# Substitutions in a minibinder against a cyclase family protein

The target is a cyclase family protein from Bacillota.

Target sequence: MAKLQYDKVVDLSHEIVENQMPADPSLTQPSMKFFSRVGQKSDYNLETISYCPHTGTHMDAPFHIDNTKHAIEGWKADVLMGPAVIIKTGHPGAYVISKEDIITWEKKNGKIKPGDAVLFHTGHDANWSKGYDAYIKNGYTTVSPEAAEYLVSKKVRFVGTESISPDGPAPNSHKVLLSHEIPVLENVCNLESIKGTRCYTVGTFANVKGGTGVWVRLLALQ

Starting minibinder: SELEKEVEILKRQLEIARKKLEKAEEKKDEKGKKEAKKLRKKIKKLELKLYKAEMKLSPHPVI

In silico complex, binder last:
């Protein structure tokens, strides 16, 4: 019998808002078109949502960067459930997380264990509502490929960032993590509300066959 | 462009510094540890410079 005991839930996910998501200009913004409205010769509201899944808080599949690898439906259904560490870096804006940063954090806070998720708390989510320049163009915290390789060696369950990406213009850390079956979660938020260095994550996602990425609702239990 | 040349110079400097770091880490004495610490600081500075230059050249992240 599985038991979860917790005192609070922190929602680590941004609200999806039509045509207002910070994203690369080339990506399709979420859009919503109602085709049925209560009281307009219909008994219910219905809409079509069109979007790029690489907007908002989402998880990548290896197919995102590699034609030979699985899509969203290839992830285990429970991959977003389990223990997690919160690595506070204190560097909102342009920064590159190094392997040394992670090792130094471990010396102070305890080692990352196999099966832990790693969530980088950078403070950059504060720029989410400030537009494209503040959240993306002027720079955000990324993860070096050496840091990503270190996380692979620790057998982490997934890696989450408050930034639009763990990478700049080159997919270095995407390739390292996804090629080793480690999900990449982007646009995570509200890590400041988590006390200490550990939580239990709970999340799930639509089982989209052939998807390159998927919106997620990610929670932290403490 | 000058920015493209800067990016290539920074990539080369990083490659050299990373190779030197590998060699320093293979030395398990105090001299090797001091050299490795110095190289890690250099690599962090170079990585940040490269990232900033790449974003100026192409502000389109891989997502």
């Amino acid at each position: 019998m599985a038991k979860l005991q917790y005192d609070k839930v922190v929602d680590l996910s941004h609200e999806i808002v039509e045509n207002q998501m910070p994203a690369d200009p080339s990506l399709t913004q979420p859009s919503m078109k109602f085709f049925s409205r209560v009281g307009q010769k219909s008994d219910y509201n219905l809409e079509t949502i069109s979007y790029c899944p690489h907007t908002g808080t989402h998880m990548d599949a290896p197919f995102h960067i590699d034609n030979t690898k699985h899509a969203i439906e290839g992830w285990k259904a429970d991959v977003l459930m389990g223990p997690a560490v919160i690595i506070k870096t204190g560097h909102p804006g342009a920064y590159v997380i190094s392997k040394e940063d992670i090792i130094t954090w471990e010396k102070k806070n305890g080692k990352i264990k196999p099966g832990d998720a790693v969530l980088f708390h950078t403070g950059h989510d504060a720029n989410w509502s400030k537009g494209y320049d503040a959240y993306i163009k002027n720079g955000y915290t990324t993860v070096s490929p050496e840091a990503a390789e270190y996380l692979v060696s620790k057998k982490v369950r997934f890696v989450g960032t408050e930034s639009i990406s763990p990478d700049g213009p080159a997919p270095n850390s995407h390739k390292v993590l996804l090629s080793h079956e480690i999900p990449v979660l982007e646009n995570v938020c509200n890590l400041e509300s988590i006390k200490g260095t550990r939580c239990y994550t709970v999340g799930t996602f639509a089982n989209v066959k052939g998807g390159t990425g998927v919106w997620v609702r990610l929670l932290a239990l403490q | 462009s000058e920015l493209e040349k800067e990016v290539e110079i920074l990539k080369r400097q990083l490659e050299i510094a990373r190779k030197k770091l590998e060699k320093a880490e293979e030395k398990k004495d105090e001299k090797g540890k001091k050299e490795a610490k110095k190289l890690r600081k250099k690599i962090k500075k170079l990585e940040l410079k490269l990232y900033k230059a790449e974003m100026k050249l192409s502000p389109h992240p891989v997502i």

Every structure described here, and every gain, loss or neutral effect, is computed rather than measured.

1. E47R, in the binder's second helix, gives higher predicted affinity. The glutamate lay against target V96 with its negative charge close to target E146. Arginine keeps the V96 contact, reaches target P145 and forms a salt bridge with E146, so a likely repulsion becomes an attraction. This design becomes the running best.

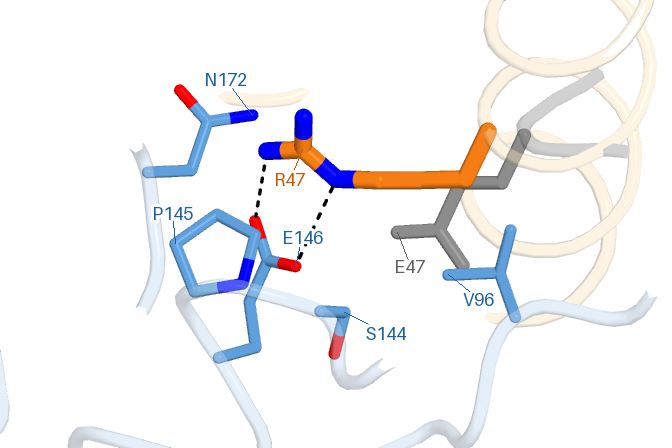
E47R beside target V96, P145 and E146, with the old side chain gray, the new one orange and target residues blue. Dashes in these pictures mark polar contacts in a single prediction; the text goes by what most predictions agree on, which may be fewer bonds.

2. With Y51W, a turn further along, predicted affinity is much lower. Tyrosine sits among target A94, V96, Y140, T142 and G168 and hydrogen-bonds to the Y140 backbone. Tryptophan gains target G139 but loses A94, G168 and the hydrogen bond, while binder L48 leaves target Y95. The indole is probably too bulky here.

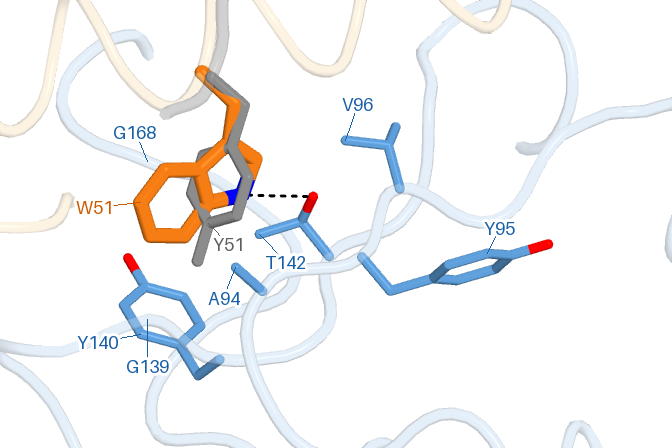
Y51W among target A94, V96, G139, Y140, T142 and G168.

3. Predicted affinity is much lower for Y51T. The variant cannot be placed reliably on the target, so its contacts are unknown. A short, branched side chain presumably cannot fill the space the ring occupies, and the tyrosine stays.

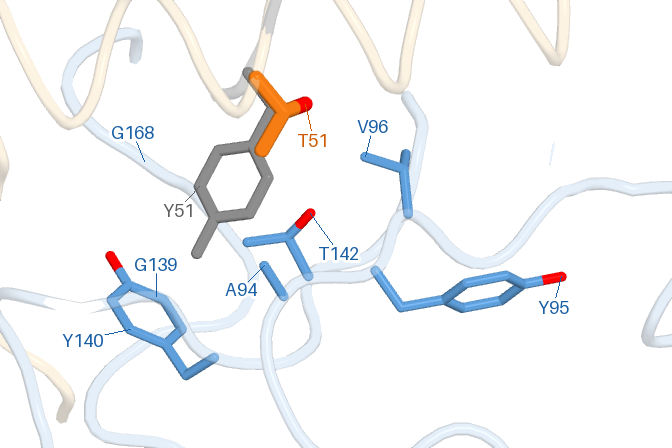
Y51T laid onto the earlier design's pose, near target V96, Y140 and T142.

4. L48Y leaves predicted affinity about the same. Both side chains rest against target Y95 from the second helix, and the larger ring finds no new partner. The running best keeps its leucine.

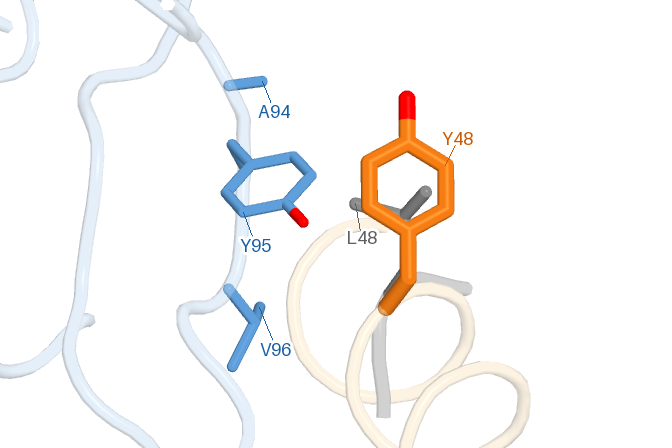
L48Y beside target A94, Y95 and V96.

5. R47K makes predicted affinity much lower. Lysine still pairs with target E146 but no longer touches target V96 or P145, and a few contacts shift elsewhere. Positive charge alone seems insufficient; arginine's length and flat guanidinium group may let it cover that surface while holding the salt bridge.

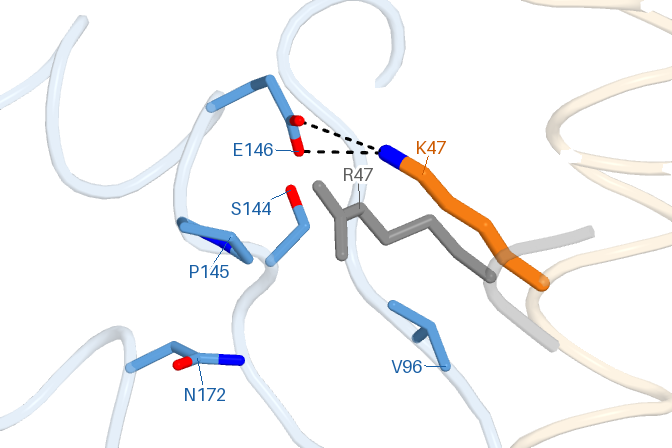
R47K with target V96, P145 and E146.

6. For L48K, predicted affinity is lower. Lysine gives up target Y95 and only grazes target V96. Binder R47 also loses its hold on V96, although binder I63 picks up target I164. A flexible, charged side chain appears to be a poor replacement for leucine against the Y95 surface.

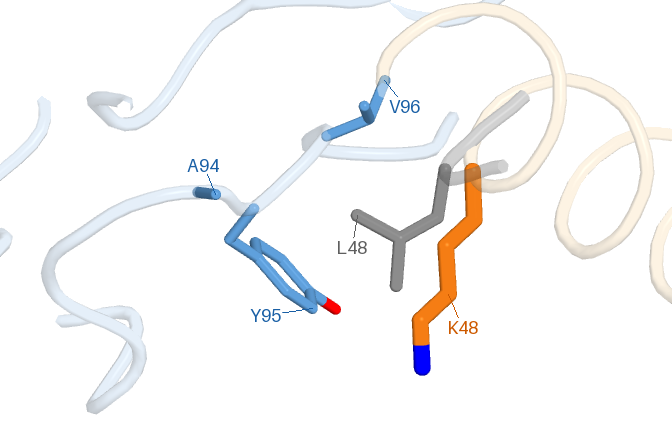
L48K near target Y95 and V96.

7. K44M, in the second helix, has little effect on predicted affinity and is not kept. Lysine hydrogen-bonds to target Y95, touches target S98 and forms a salt bridge with target D101. Methionine instead lies across target V96, S98 and S144. That new packing may offset the missing polar bonds and a few contacts lost elsewhere.

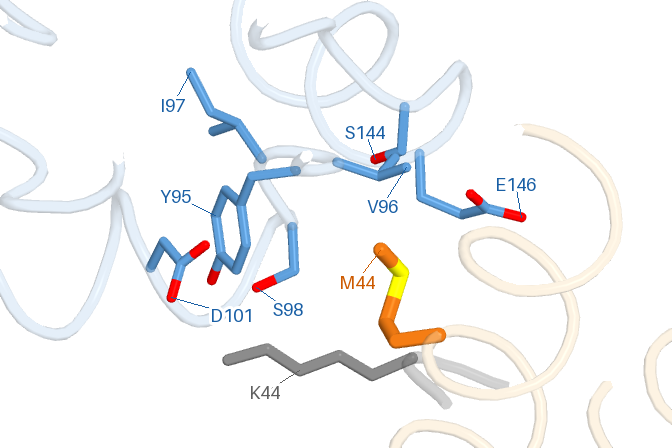
K44M among target Y95, V96, S98, D101 and S144.

8. L48V comes out lower in predicted affinity. The shorter valine touches target V96 in place of Y95. Both unfavorable substitutions here lose Y95 while the neutral one keeps it, which suggests that reaching Y95 is what this position contributes.

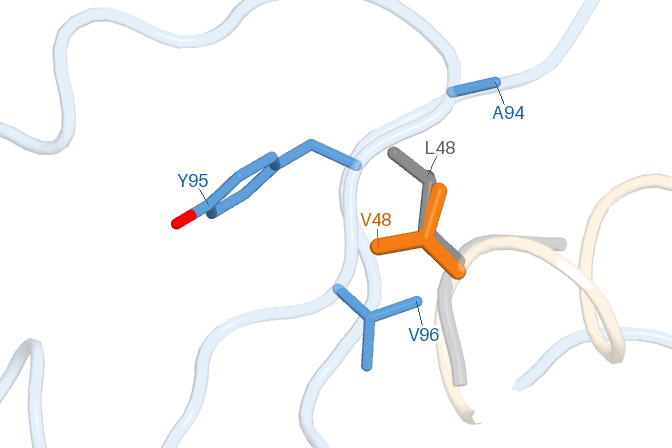
L48V next to target A94, Y95 and V96.

9. With I63L, at the end of the binder's C-terminal loop, predicted affinity is essentially unchanged. Isoleucine contacts target L27 and H54, with a backbone hydrogen bond to H54. Leucine keeps L27 and exchanges H54 for target I164, apparently an even trade. Isoleucine stays.

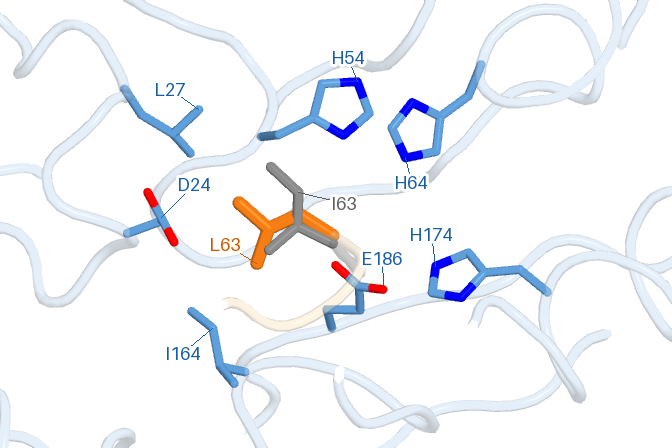
I63L among target L27, H54 and I164.

10. R47L gives lower predicted affinity. Leucine holds on to target V96 but loses target P145 and the E146 salt bridge, and binder P61 and V62 each shed a contact. The drop is smaller than with lysine, hinting that packing here matters at least as much as charge.

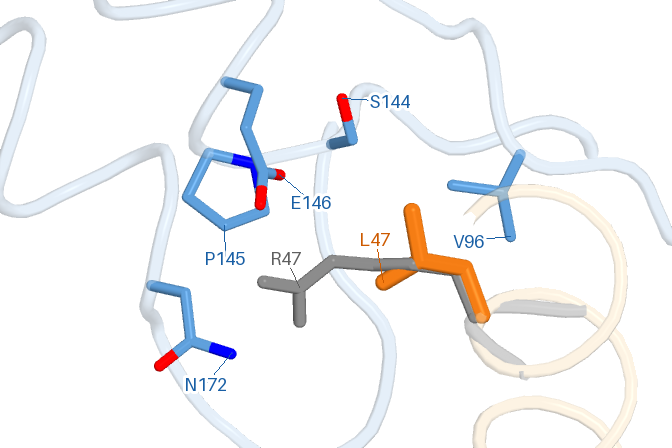
R47L beside target V96, P145 and E146.

11. Predicted affinity is higher with Y51F. Removing the hydroxyl sacrifices the hydrogen bond to the target Y140 backbone, yet the ring keeps all its neighbors and adds target G139. Binder L48 and K52 now meet target A94, and binder I63 meets target I164. The smaller ring may let the helix seat more closely. Y51F joins E47R in the running best.

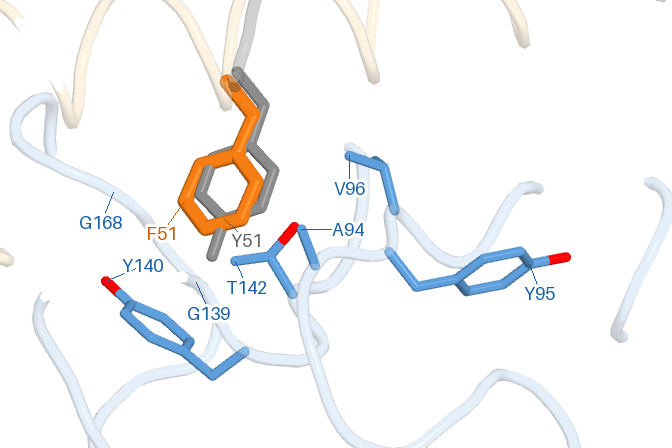
Y51F surrounded by target A94, V96, G139, Y140, T142 and G168.

12. R18L, in the first helix, yields higher predicted affinity. Arginine formed a salt bridge with target E146, whereas leucine simply leans on that residue. The contacts do not readily explain the gain, though a second positive charge may be redundant when binder R47 already pairs with E146. R18L is carried forward.

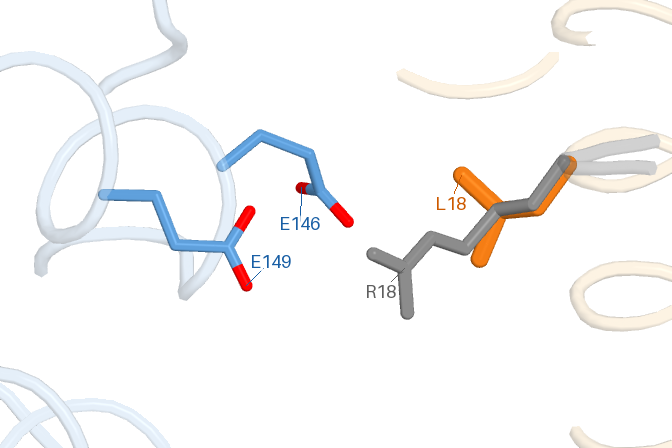
R18L near target E146 and E149.

13. With E54R, late in the second helix, predicted affinity is much lower. Either side chain touches target P169, and the changes appear in the binder's terminal loop. Binder P61 loses target Y140 and I164, and binder V62 loses its main-chain hydrogen bond with target G168. A new backbone hydrogen bond from binder I63 to target H174 does not seem to compensate.

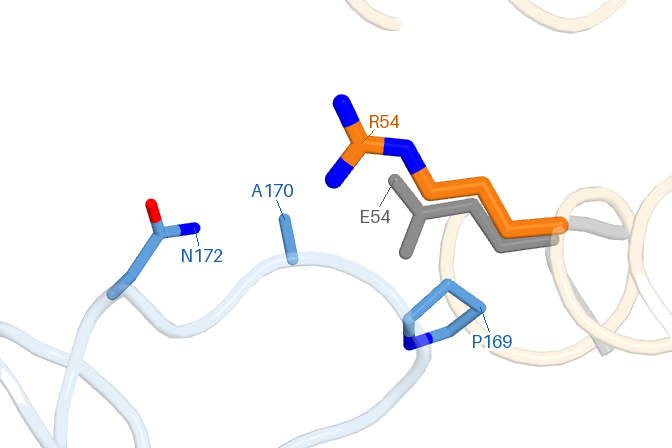
E54R beside target P169, A170 and N172.

14. K44L gives much lower predicted affinity. In the running best, lysine hydrogen-bonds to target Y95 and S98 and pairs with D101; leucine merely touches S98. Binder F51 also loses target V96, and binder K52 loses target A94. Since methionine was tolerated in an earlier design, lost charge is unlikely to be the whole reason, and leucine's branched shape may fit poorly.

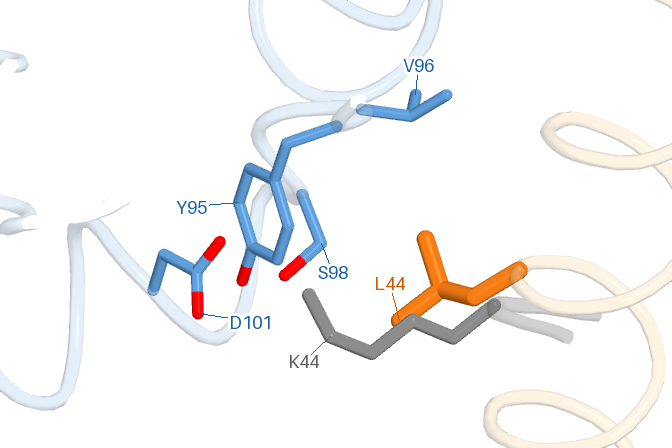
K44L with target Y95, V96, S98 and D101.

15. R47K, now tried alongside binder L18 and F51, leaves predicted affinity much lower. No trustworthy binding arrangement emerges, so there are no new contacts to compare. The result is consistent with arginine being needed to engage target V96, P145 and E146 together.

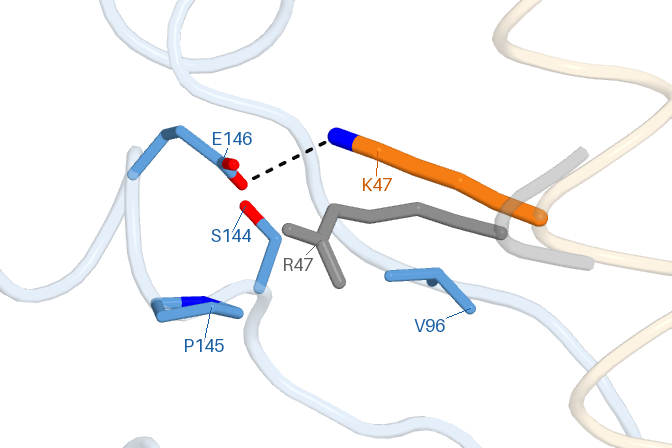
R47K near target V96, S144, P145 and E146.

16. D29S makes no appreciable difference to predicted affinity. The position lies in the loop between the binder's helices, where neither aspartate nor serine makes a lasting contact with the target. The substitution is not kept.

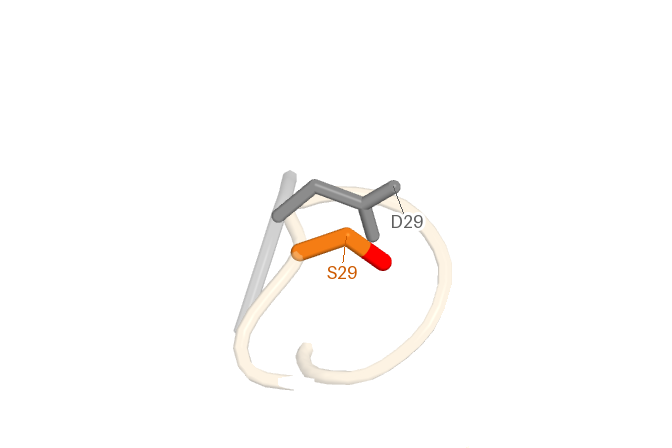
D29S, with no target residue close enough to be drawn.

17. Predicted affinity is lower with E54Q. Glutamine still touches target P169, but binder S58 slips off that proline. Removing the negative charge costs something and reversing it costs more, which suggests an electrostatic preference, although the contacts show no charged partner.

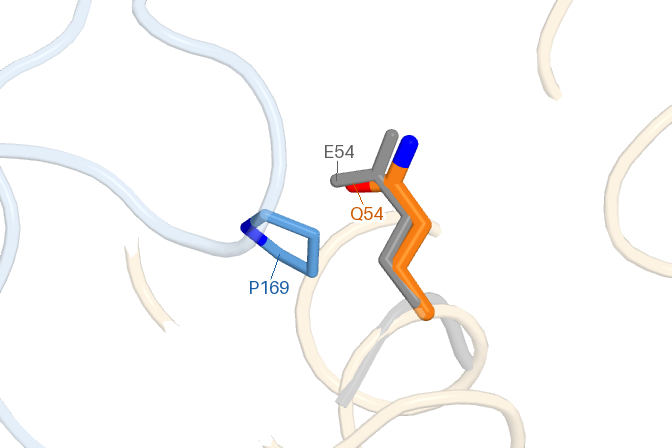
E54Q next to target P169.

18. P59S, in the terminal loop, results in lower predicted affinity. The backbone hydrogen bond to target Y132 disappears, and serine finds no stable partner. Binder H60 also loses target D24, and binder P61 loses target I136. Proline's restricted backbone probably holds its neighbors in position.

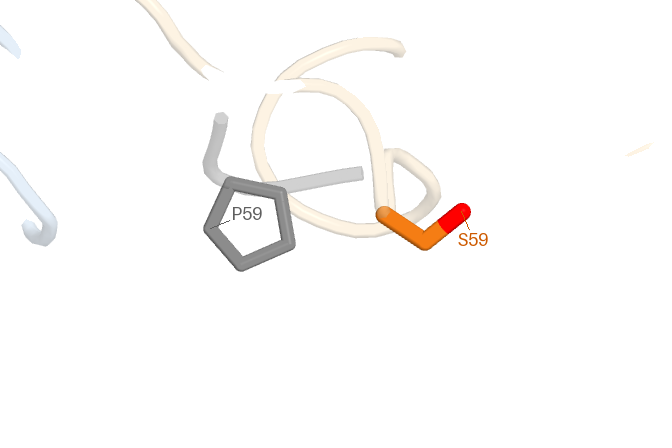
P59S, with the old binder laid onto the new pose and no target residue near enough to draw.

The best design overall is R18L+E47R+Y51F, with much higher predicted affinity than the starting minibinder and a confidently modelled interface.

Final sequence: SELEKEVEILKRQLEIALKKLEKAEEKKDEKGKKEAKKLRKKIKKLRLKLFKAEMKLSPHPVI

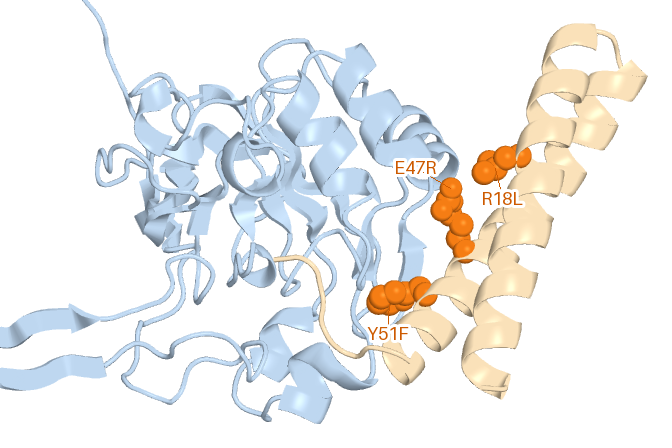
The whole final complex, with the target pale blue, the binder pale orange and the side chains changed by R18L+E47R+Y51F as orange spheres.

The predictions favor a binder that grips this target through its second helix and terminal loop. On the helix, position 47 does best with arginine, which both covers target V96 and P145 and pairs with E146; glutamate, lysine and leucine each miss part of that job. Position 51 favors phenylalanine over tyrosine, with the larger tryptophan and smaller threonine far behind. Position 48 should reach target Y95, as leucine and tyrosine do and valine and lysine do not. Position 44 accepts long, unbranched lysine or methionine, but leucine is best avoided. Position 54 prefers glutamate to glutamine and especially to arginine. On the first helix, leucine at 18 is preferred to a second arginine beside target E146.

In the terminal loop, the predictions favor keeping binder P59, which appears to position H60 against target D24 and P61 against target I136. Binder V62 supplies backbone hydrogen bonds to target S165 and G168, and position 63 takes either isoleucine or leucine against target L27. Substitutions that loosen this loop, even from the neighboring helix, deserve caution.